Stepwise changes to a minibinder against a clan AA aspartic protease

The target is a clan AA aspartic protease from Bacteria candidate phyla, possibly a single domain of it.

Target sequence: MKRHTSHFDPSSGVILVEADIHGRIIAKSRLVFDTGATFCMLPWKLIDQVGIEIDQKDTIQTTTASGIETSPIVTIPRMSVLGYTVENVSCIVRDLPAMSGVDGLLGISFLKYFRVTLDFYKGHLVLAQRTTSSLDTYSFKLK

Starting minibinder: SSYREALLRRGLDILERARREPGGSAAAFYKKVFEEAEKEGDEDRQVSAVEQMFRRQPELYEEFLRS

The two are predicted to dock like this:
């Protein structure tokens, strides 16, 4: 299996990957690959565990059938998936409904830096970057 | 309803008690959400803040029902 490839069961209905979430410590998280999610989504327990500070003013509100839900948006300093590391990843802090083996979502705020290939025939998820450094592109845009 | 009214009346106490537990960052966050919503008269956001904590800590919900 190549370093930048994750194998998944094509019949399972979900594509899971493991992510390293960096704060004061590094914690592992199992995330569902989700190109429909603008932001990655991480659970409160993990945010507490890695020691990410919550800024009360950085929030998102969504309307649900039961009313308004408010969640904080955090910036994860470093997030690593399949041998690639992205810095300053925007994530929503929210607990998903209980689901075996799933902690959160791997969304566009991480994925947008990669060519992403899914092969449902073989059950492969592949991340690839351009031939330049994976971190240089988004750092340049901040200037 | 009596459930909604109880959440509005007791919400700050529930959230403050939850904040004192290990891993209380969620409760601290939702306590502030509740307080801001209260100042704005936004009862839906007050109720939602407490209910988000109930989903996270079912034992808080059980304790609320017992009282």
């Amino acid at each position: 299996m190549k370093r930048h490839t994750s194998h998944f069961d094509p019949s399972s209905g979900v594509i899971l990957v493991e992510a390293d979430i960096h704060g004061r410590i590094i914690a592992k998280s199992r995330l569902v690959f989700d190109t429909g999610a603008t932001f990655c989504m991480l659970p409160w327990k993990l945010i507490d565990q890695v020691g990410i500070e919550i800024d009360q003013k950085d929030t998102i509100q969504t309307t649900t059938a039961s009313g308004i839900e408010t969640s904080p948006i955090v910036t994860i300093p470093r997030m690593s998936v399949l041998g690639y590391t992205v810095e300053n990843v925007s994530c929503i802090v929210r607990d998903l409904p209980a689901m075996s083996g799933v902690d959160g979502l791997l969304g566009i705020s991480f994925l947008k830096y990669f060519r992403v290939t899914l092969d449902f025939y073989k059950g492969h998820l592949v991340l690839a970057q351009r031939t330049t450094s994976s971190l240089d592109t988004y750092s340049f845009k901040l200037k | 309803s009596s459930y909604r009214e109880a959440l509005l009346r007791r919400g700050l106490d529930i959230l403050e008690r939850a904040r004192r537990e290990p891993g209380g960052s969620a409760a601290a966050f939702y306590k502030k959400v509740f307080e801001e919503a209260e100042k704005e008269g936004d009862e839906d956001r007050q109720v939602s803040a407490v209910e988000q904590m109930f989903r996270r800590q079912p034992e808080l919900y059980e304790e609320f029902l017992r009282s």

All structures and binding effects here are computed, so however believable they seem, they are predictions and not measurements.

Step 1 makes two changes to the starting binder, our first parent sequence: valine 33 to asparagine and arginine 55 to threonine. Val33, in helix 2, rests against the target's Thr70, and Arg55, in helix 3, forms a salt bridge with its Glu69. With these changes, affinity for the target will probably decrease. Asn33 only grazes the target's Gln56 and Thr70, and Thr55 makes no lasting contact. Two interactions are given up with little in return, so either loss could be responsible. The parent stays.

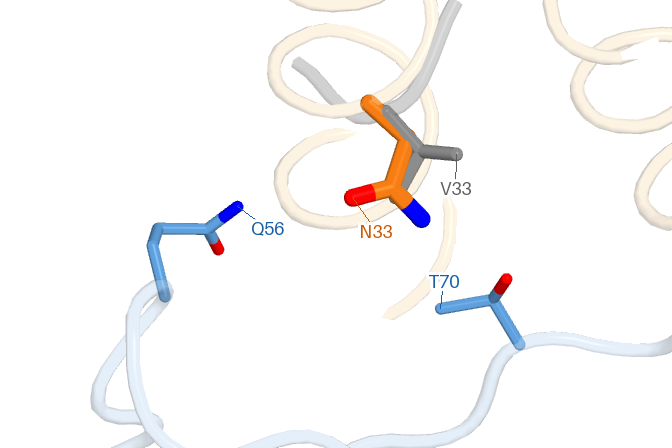
Valine 33 to asparagine beside the target's Gln56 and Thr70, with the old side chain gray, the new one orange and target residues blue. Here and below, any dashes link polar atoms that lie close in one sampled model; the description keeps to bonds found in a majority of the models.

Step 2 changes serine 25 to phenylalanine, phenylalanine 29 to asparagine and arginine 56 to valine. All three old residues touch the target's helical Trp44. Ser25 also hydrogen-bonds to its Asp48, Arg56 pairs with its Asp95, and Phe29 spreads across its Ile54, Gln56, Thr59, Thr70, Ser71 and Pro72. This variant's predicted affinity drops sharply. It cannot be placed reliably on the target, and we discard it. Replacing a broad aromatic ring with a small polar amide is a likely cause, though the other changes may contribute.

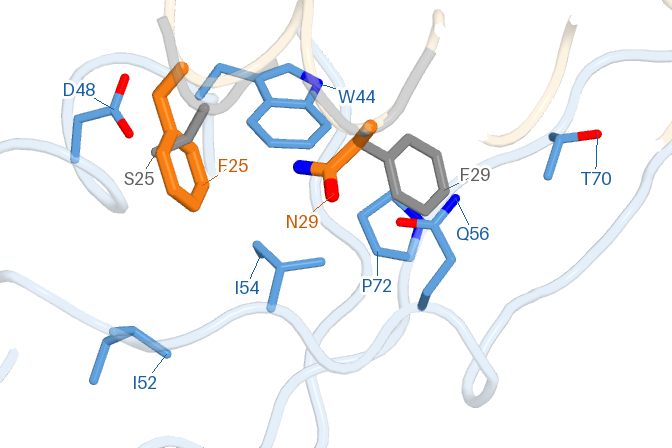
Phenylalanine 29 to asparagine and serine 25 to phenylalanine, overlaid on the parent's pose near the target's Trp44, Asp48 and Pro72.

Step 3 changes tyrosine 30 to leucine and methionine 53 to leucine. Tyr30 lies against the target's Trp44 and hydrogen-bonds to its Thr70 backbone, while Met53 has no regular partner on the target. Modelled binding after these changes is improved. Leu30 merely brushes the target's Thr70, and Leu53 stays out of contact. Elsewhere, the binder's Gln52 gains a hydrogen bond to the target's Glu69 and Arg55 engages the target's Ser66, while Ser48 loses its bond to the target's Ile68 backbone. Helix 3 may be settling differently, but the contacts give no clear explanation. This becomes the parent sequence.

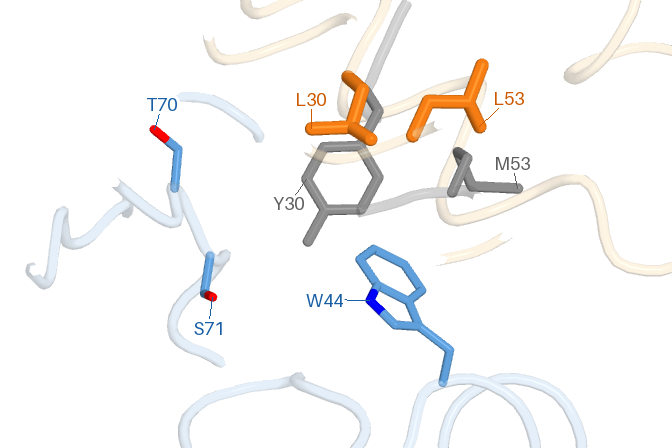
Tyrosine 30 to leucine and methionine 53 to leucine, with the target's Trp44, Thr70 and Ser71.

Step 4 changes glutamate 5 to arginine, leucine 30 back to tyrosine and arginine 56 to alanine. Glu5 is off the interface, Leu30 skims the target's Thr70, and Arg56 touches its Trp44 and pairs with its Asp95. If we introduce these changes, we can expect tighter binding. Arg5 makes no contact, Tyr30 both leans on and hydrogen-bonds to the target's Trp44, and Ala56 still touches that ring. The binder's Arg55 trades the target's Ser66 for its Asp95 backbone and Pro97, coming near its Arg94, and the new Gln52 bond goes. A better fit around the tryptophan may outweigh the lost salt bridge. All three changes are carried forward.

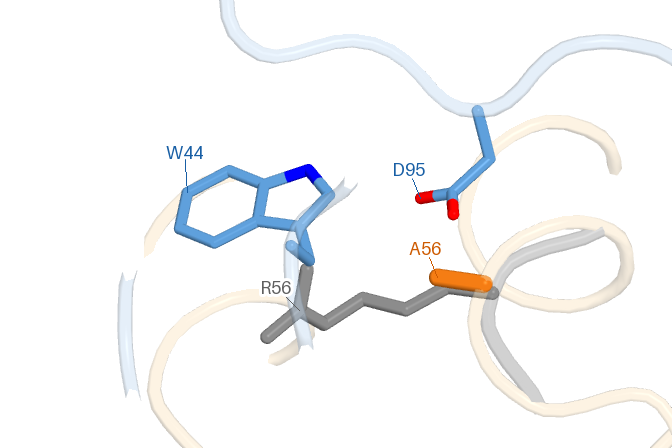
Arginine 56 to alanine by the target's Trp44 and Asp95, with the old binder overlaid on the new pose.

Step 5 changes phenylalanine 29 to methionine, glutamate 51 to alanine and glutamine 52 to isoleucine. Phe29 covers the patch between the target's Trp44 and Pro72, and Glu51 has no steady partner. Gln52 lies along the target's Glu69, hydrogen-bonding to its Thr70 backbone and Ser71. This combination tends, in the prediction, to worsen binding greatly. No dependable complex emerges, so the parent stands. Methionine lacks a flat ring and isoleucine's side chain cannot hydrogen-bond, and either could matter.

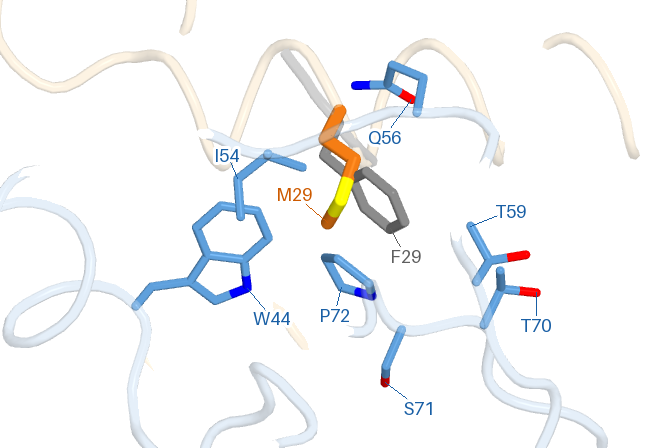
Phenylalanine 29 to methionine, overlaid on the parent's pose among the target's Trp44, Gln56, Thr70 and Pro72.

Step 6 changes serine 25 to glutamine, tyrosine 30 to leucine and glutamate 35 to glutamine. Ser25 and Tyr30 both touch the target's Trp44, Ser25 also bonds to its Asp48, and Glu35 is out of contact. In that event, affinity will probably fall steeply. Gln25 keeps both of the serine's contacts and Gln35 adds none, but Leu30 no longer reaches the target. Losing the tyrosine is the visible suspect. Since leucine was accepted in step 3, its cost may depend on neighbors, such as the now shortened residue 56. We keep the parent.

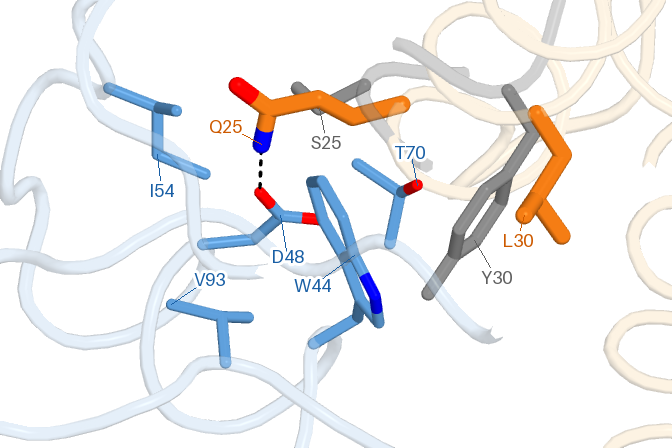
Serine 25 to glutamine and tyrosine 30 to leucine, with the target's Trp44, Asp48 and Thr70.

Step 7 changes lysine 32 to isoleucine, serine 48 to aspartate and glutamate 51 to serine. Lys32 rests on the target's Gln56, Ser48 hydrogen-bonds to its Ile68 backbone, and Glu51 has no partner. The variant's computed affinity is much lower, and it is dropped. Ile32 and Asp48 preserve the old contacts, Asp48 also presses against the target's Gly67 and Ile68, and Ser51 stays free. The binder's Arg55 leaves the target's Pro97. These small shifts do not explain the result, although a new negative charge near the target's Glu69 may be unwelcome.

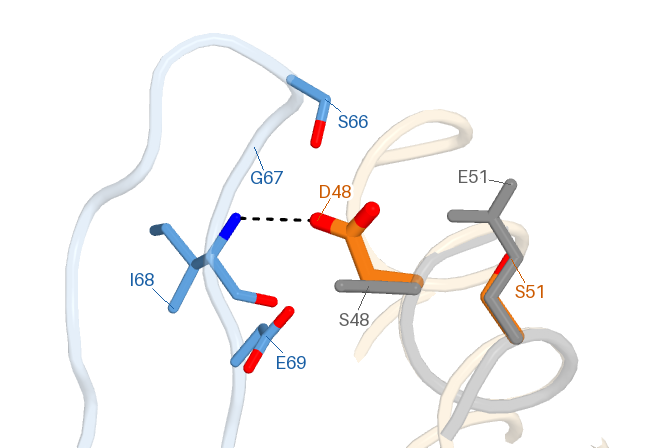
Serine 48 to aspartate and glutamate 51 to serine, beside the target's Ser66 through Glu69.

Step 8 changes serine 48 to glycine, glutamate 51 to aspartate and arginine 55 to histidine. Ser48 bonds to the target's Ile68 backbone, Glu51 is free, and Arg55 pairs with the target's Glu69 while reaching its Asp95 and Pro97. Predicted binding afterwards is reduced. Gly48 hardly meets the target, Asp51 sits close to its like-charged Glu69, and His55 touches only its Asp95. The binder's Phe29 backbone and Ala56 gain contacts, but charge repulsion, lost bonds and a helix loosened by glycine plausibly outweigh them. The parent remains.

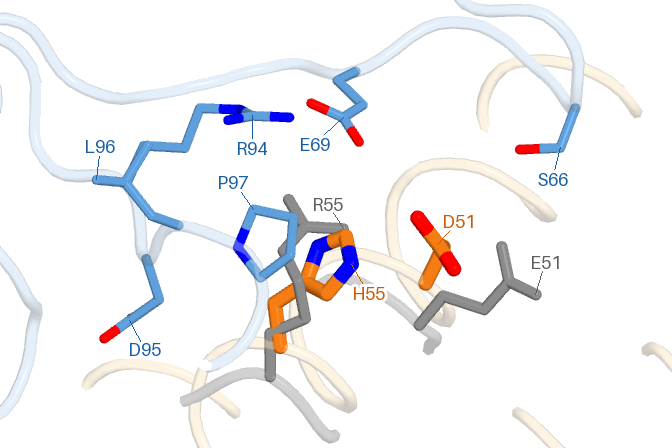
Arginine 55 to histidine and glutamate 51 to aspartate, with the target's Glu69, Arg94, Asp95 and Pro97.

Step 9 changes serine 25 to asparagine, arginine 45 to leucine and glutamine 52 to lysine. Ser25 meets the target's Trp44 and Asp48, Arg45 skims its Gln61, Ile68 and Thr70, and Gln52 bonds to its Thr70 and Ser71. If we introduce these, the prediction is far looser binding. The binder finds no convincing position, and we set it aside. Lysine might seem suited to the target's nearby Glu69, but unlike glutamine's amide it cannot both donate and accept hydrogen bonds, which may be part of the trouble.

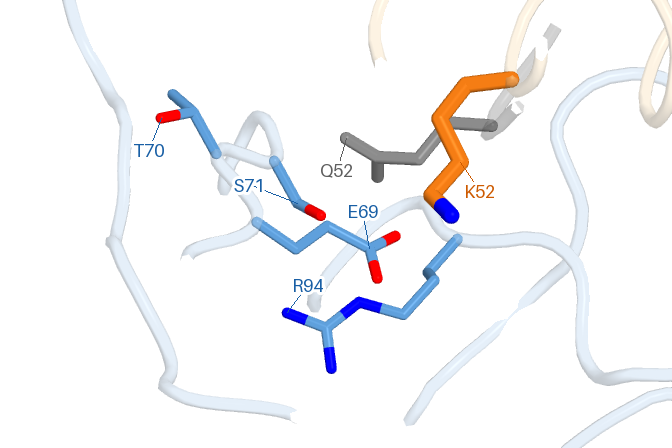
Glutamine 52 to lysine, with the target's Glu69, Thr70, Ser71 and Arg94.

Step 10 changes serine 25 to asparagine, phenylalanine 29 to leucine and serine 48 to histidine. The serines bond to the target's Asp48 and Ile68 backbone respectively, and Phe29 covers its broad patch. Consider this trio, which is modelled to worsen binding severely. Asn25 keeps its bond but leaves the target's Trp44, Leu29 loses the target's Thr59, Thr70 and Ser71, and His48 moves to the target's Ser66 and Gly67. The binder's Lys32 and Arg55 also shed contacts. Leucine seems too small to replace the ring, though it does not act alone. The parent is retained.

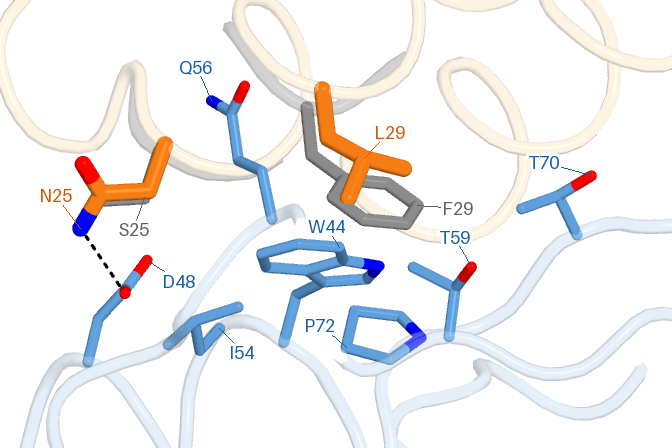
Phenylalanine 29 to leucine and serine 25 to asparagine, with the target's Trp44, Asp48, Thr59, Thr70 and Pro72.

Step 11 changes serine 48 to alanine, arginine 55 to leucine and tyrosine 61 to arginine. Ser48 bonds to the target's Ile68 backbone. Arg55 pairs with the target's Glu69 and touches its Asp95 and Pro97, but also lies near its positive Arg94. Tyr61, in helix 4, is off the interface. With these changes, affinity will probably increase. Ala48 nestles against the target's Glu69, Leu55 rests on its Asp95, and Arg61 makes no contact. Alanine and leucine both suit helices, and simple packing may serve as well here as exposed polar bonds, though no single change can be credited. This is the new parent sequence.

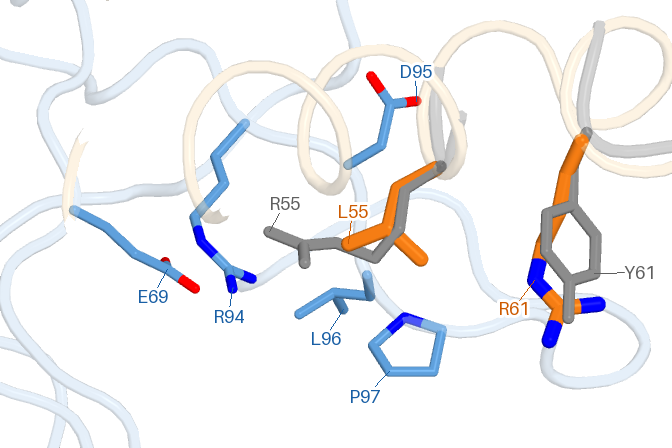
Arginine 55 to leucine and tyrosine 61 to arginine, with the target's Glu69, Arg94 and Asp95.

Step 12 changes glycine 23 to alanine, alanine 26 to proline and tyrosine 30 to tryptophan. Gly23, in a loop, grazes the target's Asp48, while Ala26 and Tyr30 sit against its Trp44. The variant's predicted affinity decreases greatly. Without a trustworthy bound structure we can only infer why: proline may disturb helix 2, tryptophan may crowd the target's ring, or the loop may need glycine's flexibility. None is kept.

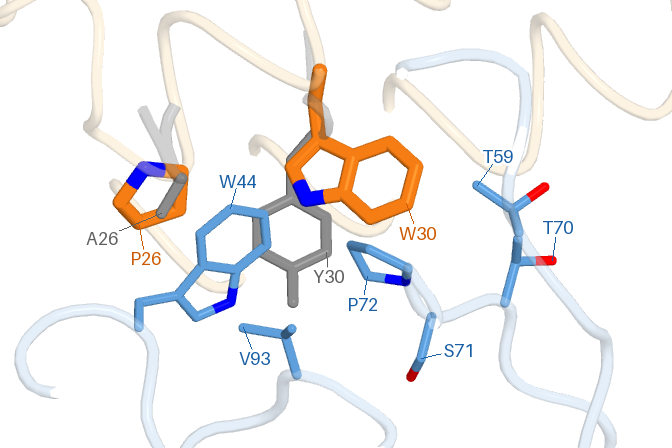
Tyrosine 30 to tryptophan and alanine 26 to proline, with the target's Trp44, Thr70 and Pro72.

Step 13 changes phenylalanine 29 to methionine, lysine 32 to methionine and glutamine 52 to glutamate. Phe29 and Lys32 share the target's Gln56, and Gln52 bonds along its Glu69 to Ser71 strand. Computed binding after this is strongly reduced. The complex is too uncertain to read, and the parent holds. Besides the loss of the ring, glutamate keeps glutamine's shape but gives up its hydrogen-bond donor and would put a negative charge beside the target's Glu69.

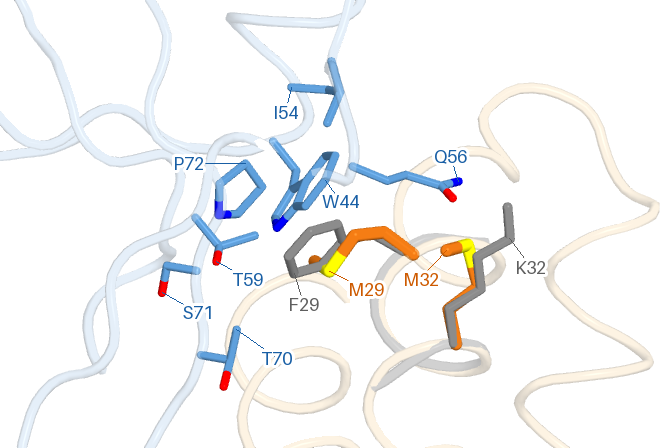
Phenylalanine 29 and lysine 32, each to methionine, overlaid on the parent's pose near the target's Trp44, Gln56 and Pro72.

Step 14 changes phenylalanine 29 to glutamate, glutamine 52 to leucine and leucine 55 to methionine. Phe29 and Gln52 both meet the target's Thr70 and Ser71, and Leu55 touches its Asp95. If we introduce these, we should expect much weaker binding. Again there is no credible placement, and the variant is rejected. Burying a charge against the target's Trp44 and Pro72 would be costly, and leucine cannot supply the glutamine's hydrogen bonds.

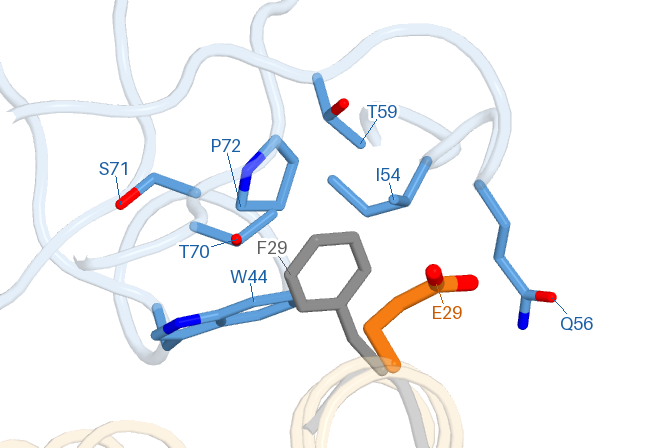
Phenylalanine 29 to glutamate, overlaid on the parent's pose among the target's Trp44, Thr59, Thr70 and Pro72.

Step 15 changes serine 25 to glutamine and leucine 55 back to arginine. Ser25 contacts the target's Trp44 and Asp48, and Leu55 its Asp95. This pair tends to leave predicted binding about where it was. Gln25 keeps the serine's contacts, extends to the target's Glu53 and Ile54, and bonds to its Ile52 and Ile54 backbone. Arg55 regains the salt bridge to the target's Glu69, along with the nearness to its Arg94, while the binder's Arg45 slips off the target's Ile68. Extra contacts evidently need not add affinity, and the parent stays. Gln25 looks tolerable, which points further toward Leu30 in step 6.

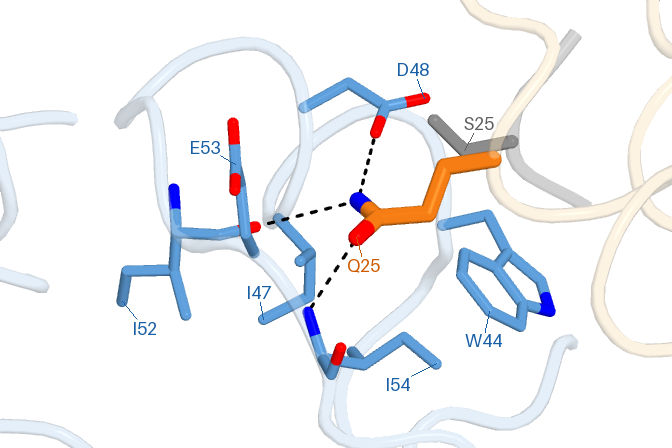
Serine 25 to glutamine, with the target's Trp44, Asp48, Ile52, Glu53 and Ile54.

Step 16 changes tyrosine 3 to leucine, serine 25 to aspartate and lysine 32 to aspartate. Tyr3, in helix 1, is away from the target, Ser25 bonds to the target's Asp48, and Lys32 lies on its Gln56. In that event, affinity will probably plunge. No reliable arrangement is found, so we pass over it. Asp25 would face another aspartate, making repulsion a reasonable guess, and Asp32 lacks lysine's reach.

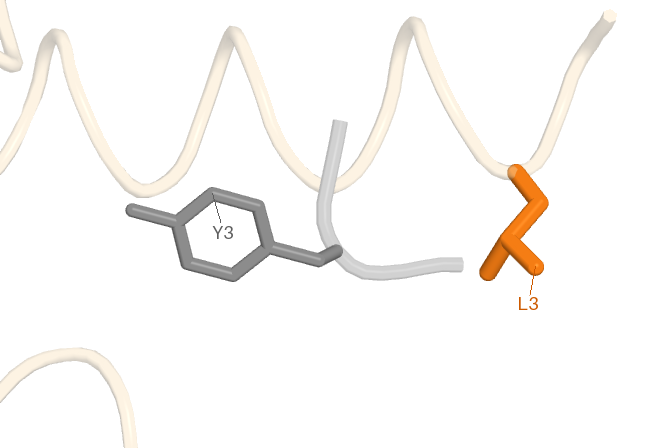
Tyrosine 3 to leucine, overlaid on the parent's pose, with no target residue near enough to draw.

Step 17 changes glycine 23 to asparagine and alanine 26 to phenylalanine. Gly23 brushes the target's Asp48, and Ala26 sits against its Trp44. The variant's modelled affinity is far lower. Asn23 makes no lasting contact, and although Phe26 still touches the target's Trp44, the binder's Ser25 loses that ring and Lys32 loses the target's Gln56. The bulky side chain may be wedging helix 2 away from the surface. We stay with the parent.

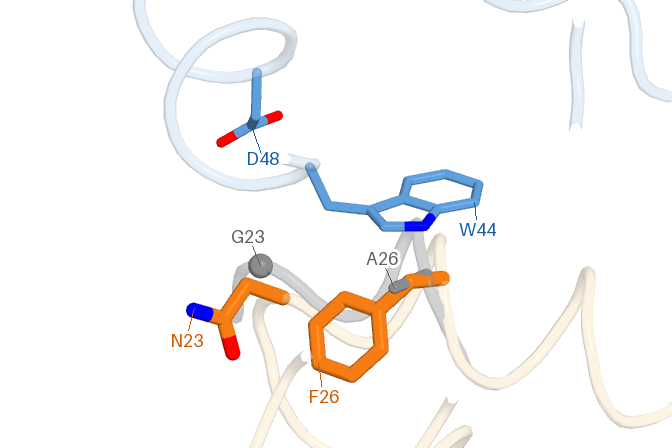
Alanine 26 to phenylalanine and glycine 23 to asparagine, with the target's Trp44 and Asp48.

Step 18 changes lysine 32 to glutamate and glutamine 52 to histidine. Lys32 touches the target's Gln56, and Gln52 bonds to its Thr70 backbone and Ser71. Expected binding after these changes is greatly reduced. The binder's position becomes uncertain, and neither change is adopted. Histidine can hydrogen-bond, but its rigid ring may miss the partners that glutamine reaches. The charge reversal at position 32 could also be to blame.

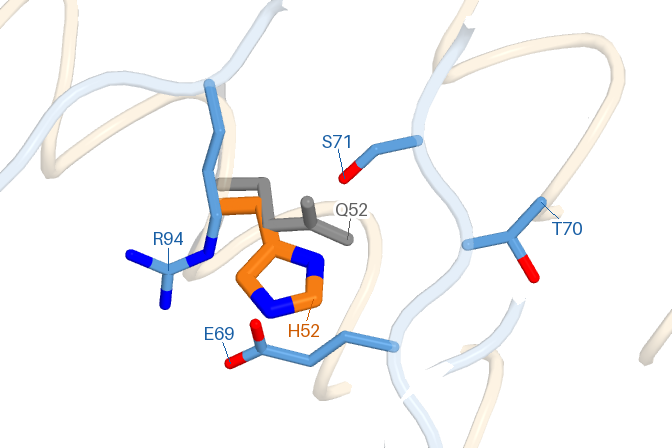
Glutamine 52 to histidine, overlaid on the parent's pose by the target's Glu69, Thr70 and Ser71.

Step 19 changes alanine 28 to tyrosine and arginine 45 to methionine. Ala28 only just meets the target's Gln56, and Arg45 lies against its Ile68. If we introduce this pair, the forecast is far looser binding. The prediction settles on no clear complex, and the parent stays. The old contacts are too light to explain so large an effect, though tyrosine may not fit where alanine does.

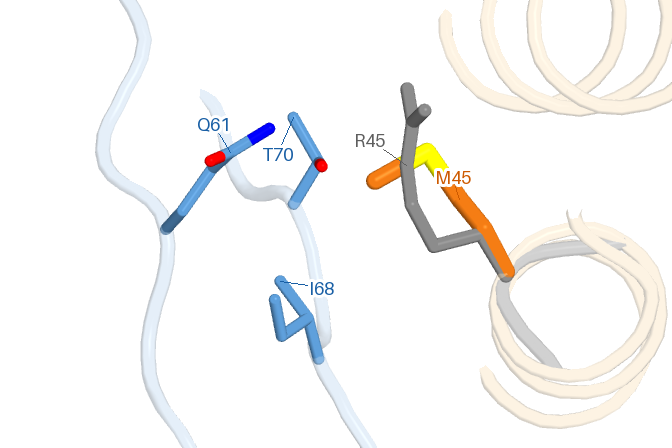
Arginine 45 to methionine, overlaid on the parent's pose near the target's Gln61, Ile68 and Thr70.

The best design overall is the one from step 11, which has a confidently modelled interface and is predicted to bind far better than the start. It differs from the start at Arg5, Ala48, Leu53, Leu55, Ala56 and Arg61.

Final minibinder: SSYRRALLRRGLDILERARREPGGSAAAFYKKVFEEAEKEGDEDRQVAAVEQLFLAQPELREEFLRS

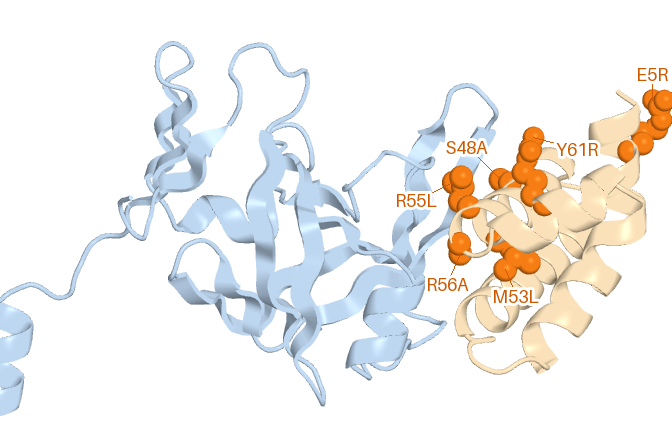
The whole final complex, with the target pale blue, the binder pale orange and side chains that differ from the start as orange spheres.

The predictions favor a binder that surrounds the target's Trp44 and follows its Glu69 to Pro72 strand. They favor a phenylalanine ring at binder position 29, spanning both features, and a neutral glutamine amide at 52, bonding to the target's Thr70 backbone and Ser71. Every variant replacing either is predicted to bind far worse, although each carries other changes too. Around the target's tryptophan, they favor tyrosine at binder position 30, small alanines at 26 and 56, and serine or perhaps glutamine at 25 to bond with the target's Asp48.

At the edges, the favored binder keeps Lys32, Val33 and Arg45 against the target's Gln56, Thr70 and Ile68 respectively, with alanine at 48 and either leucine or arginine at 55. The predictions argue against bulk or proline at binder position 26, against negative charges facing the target's Asp48 or Glu69, and against judging a change by how many contacts it adds.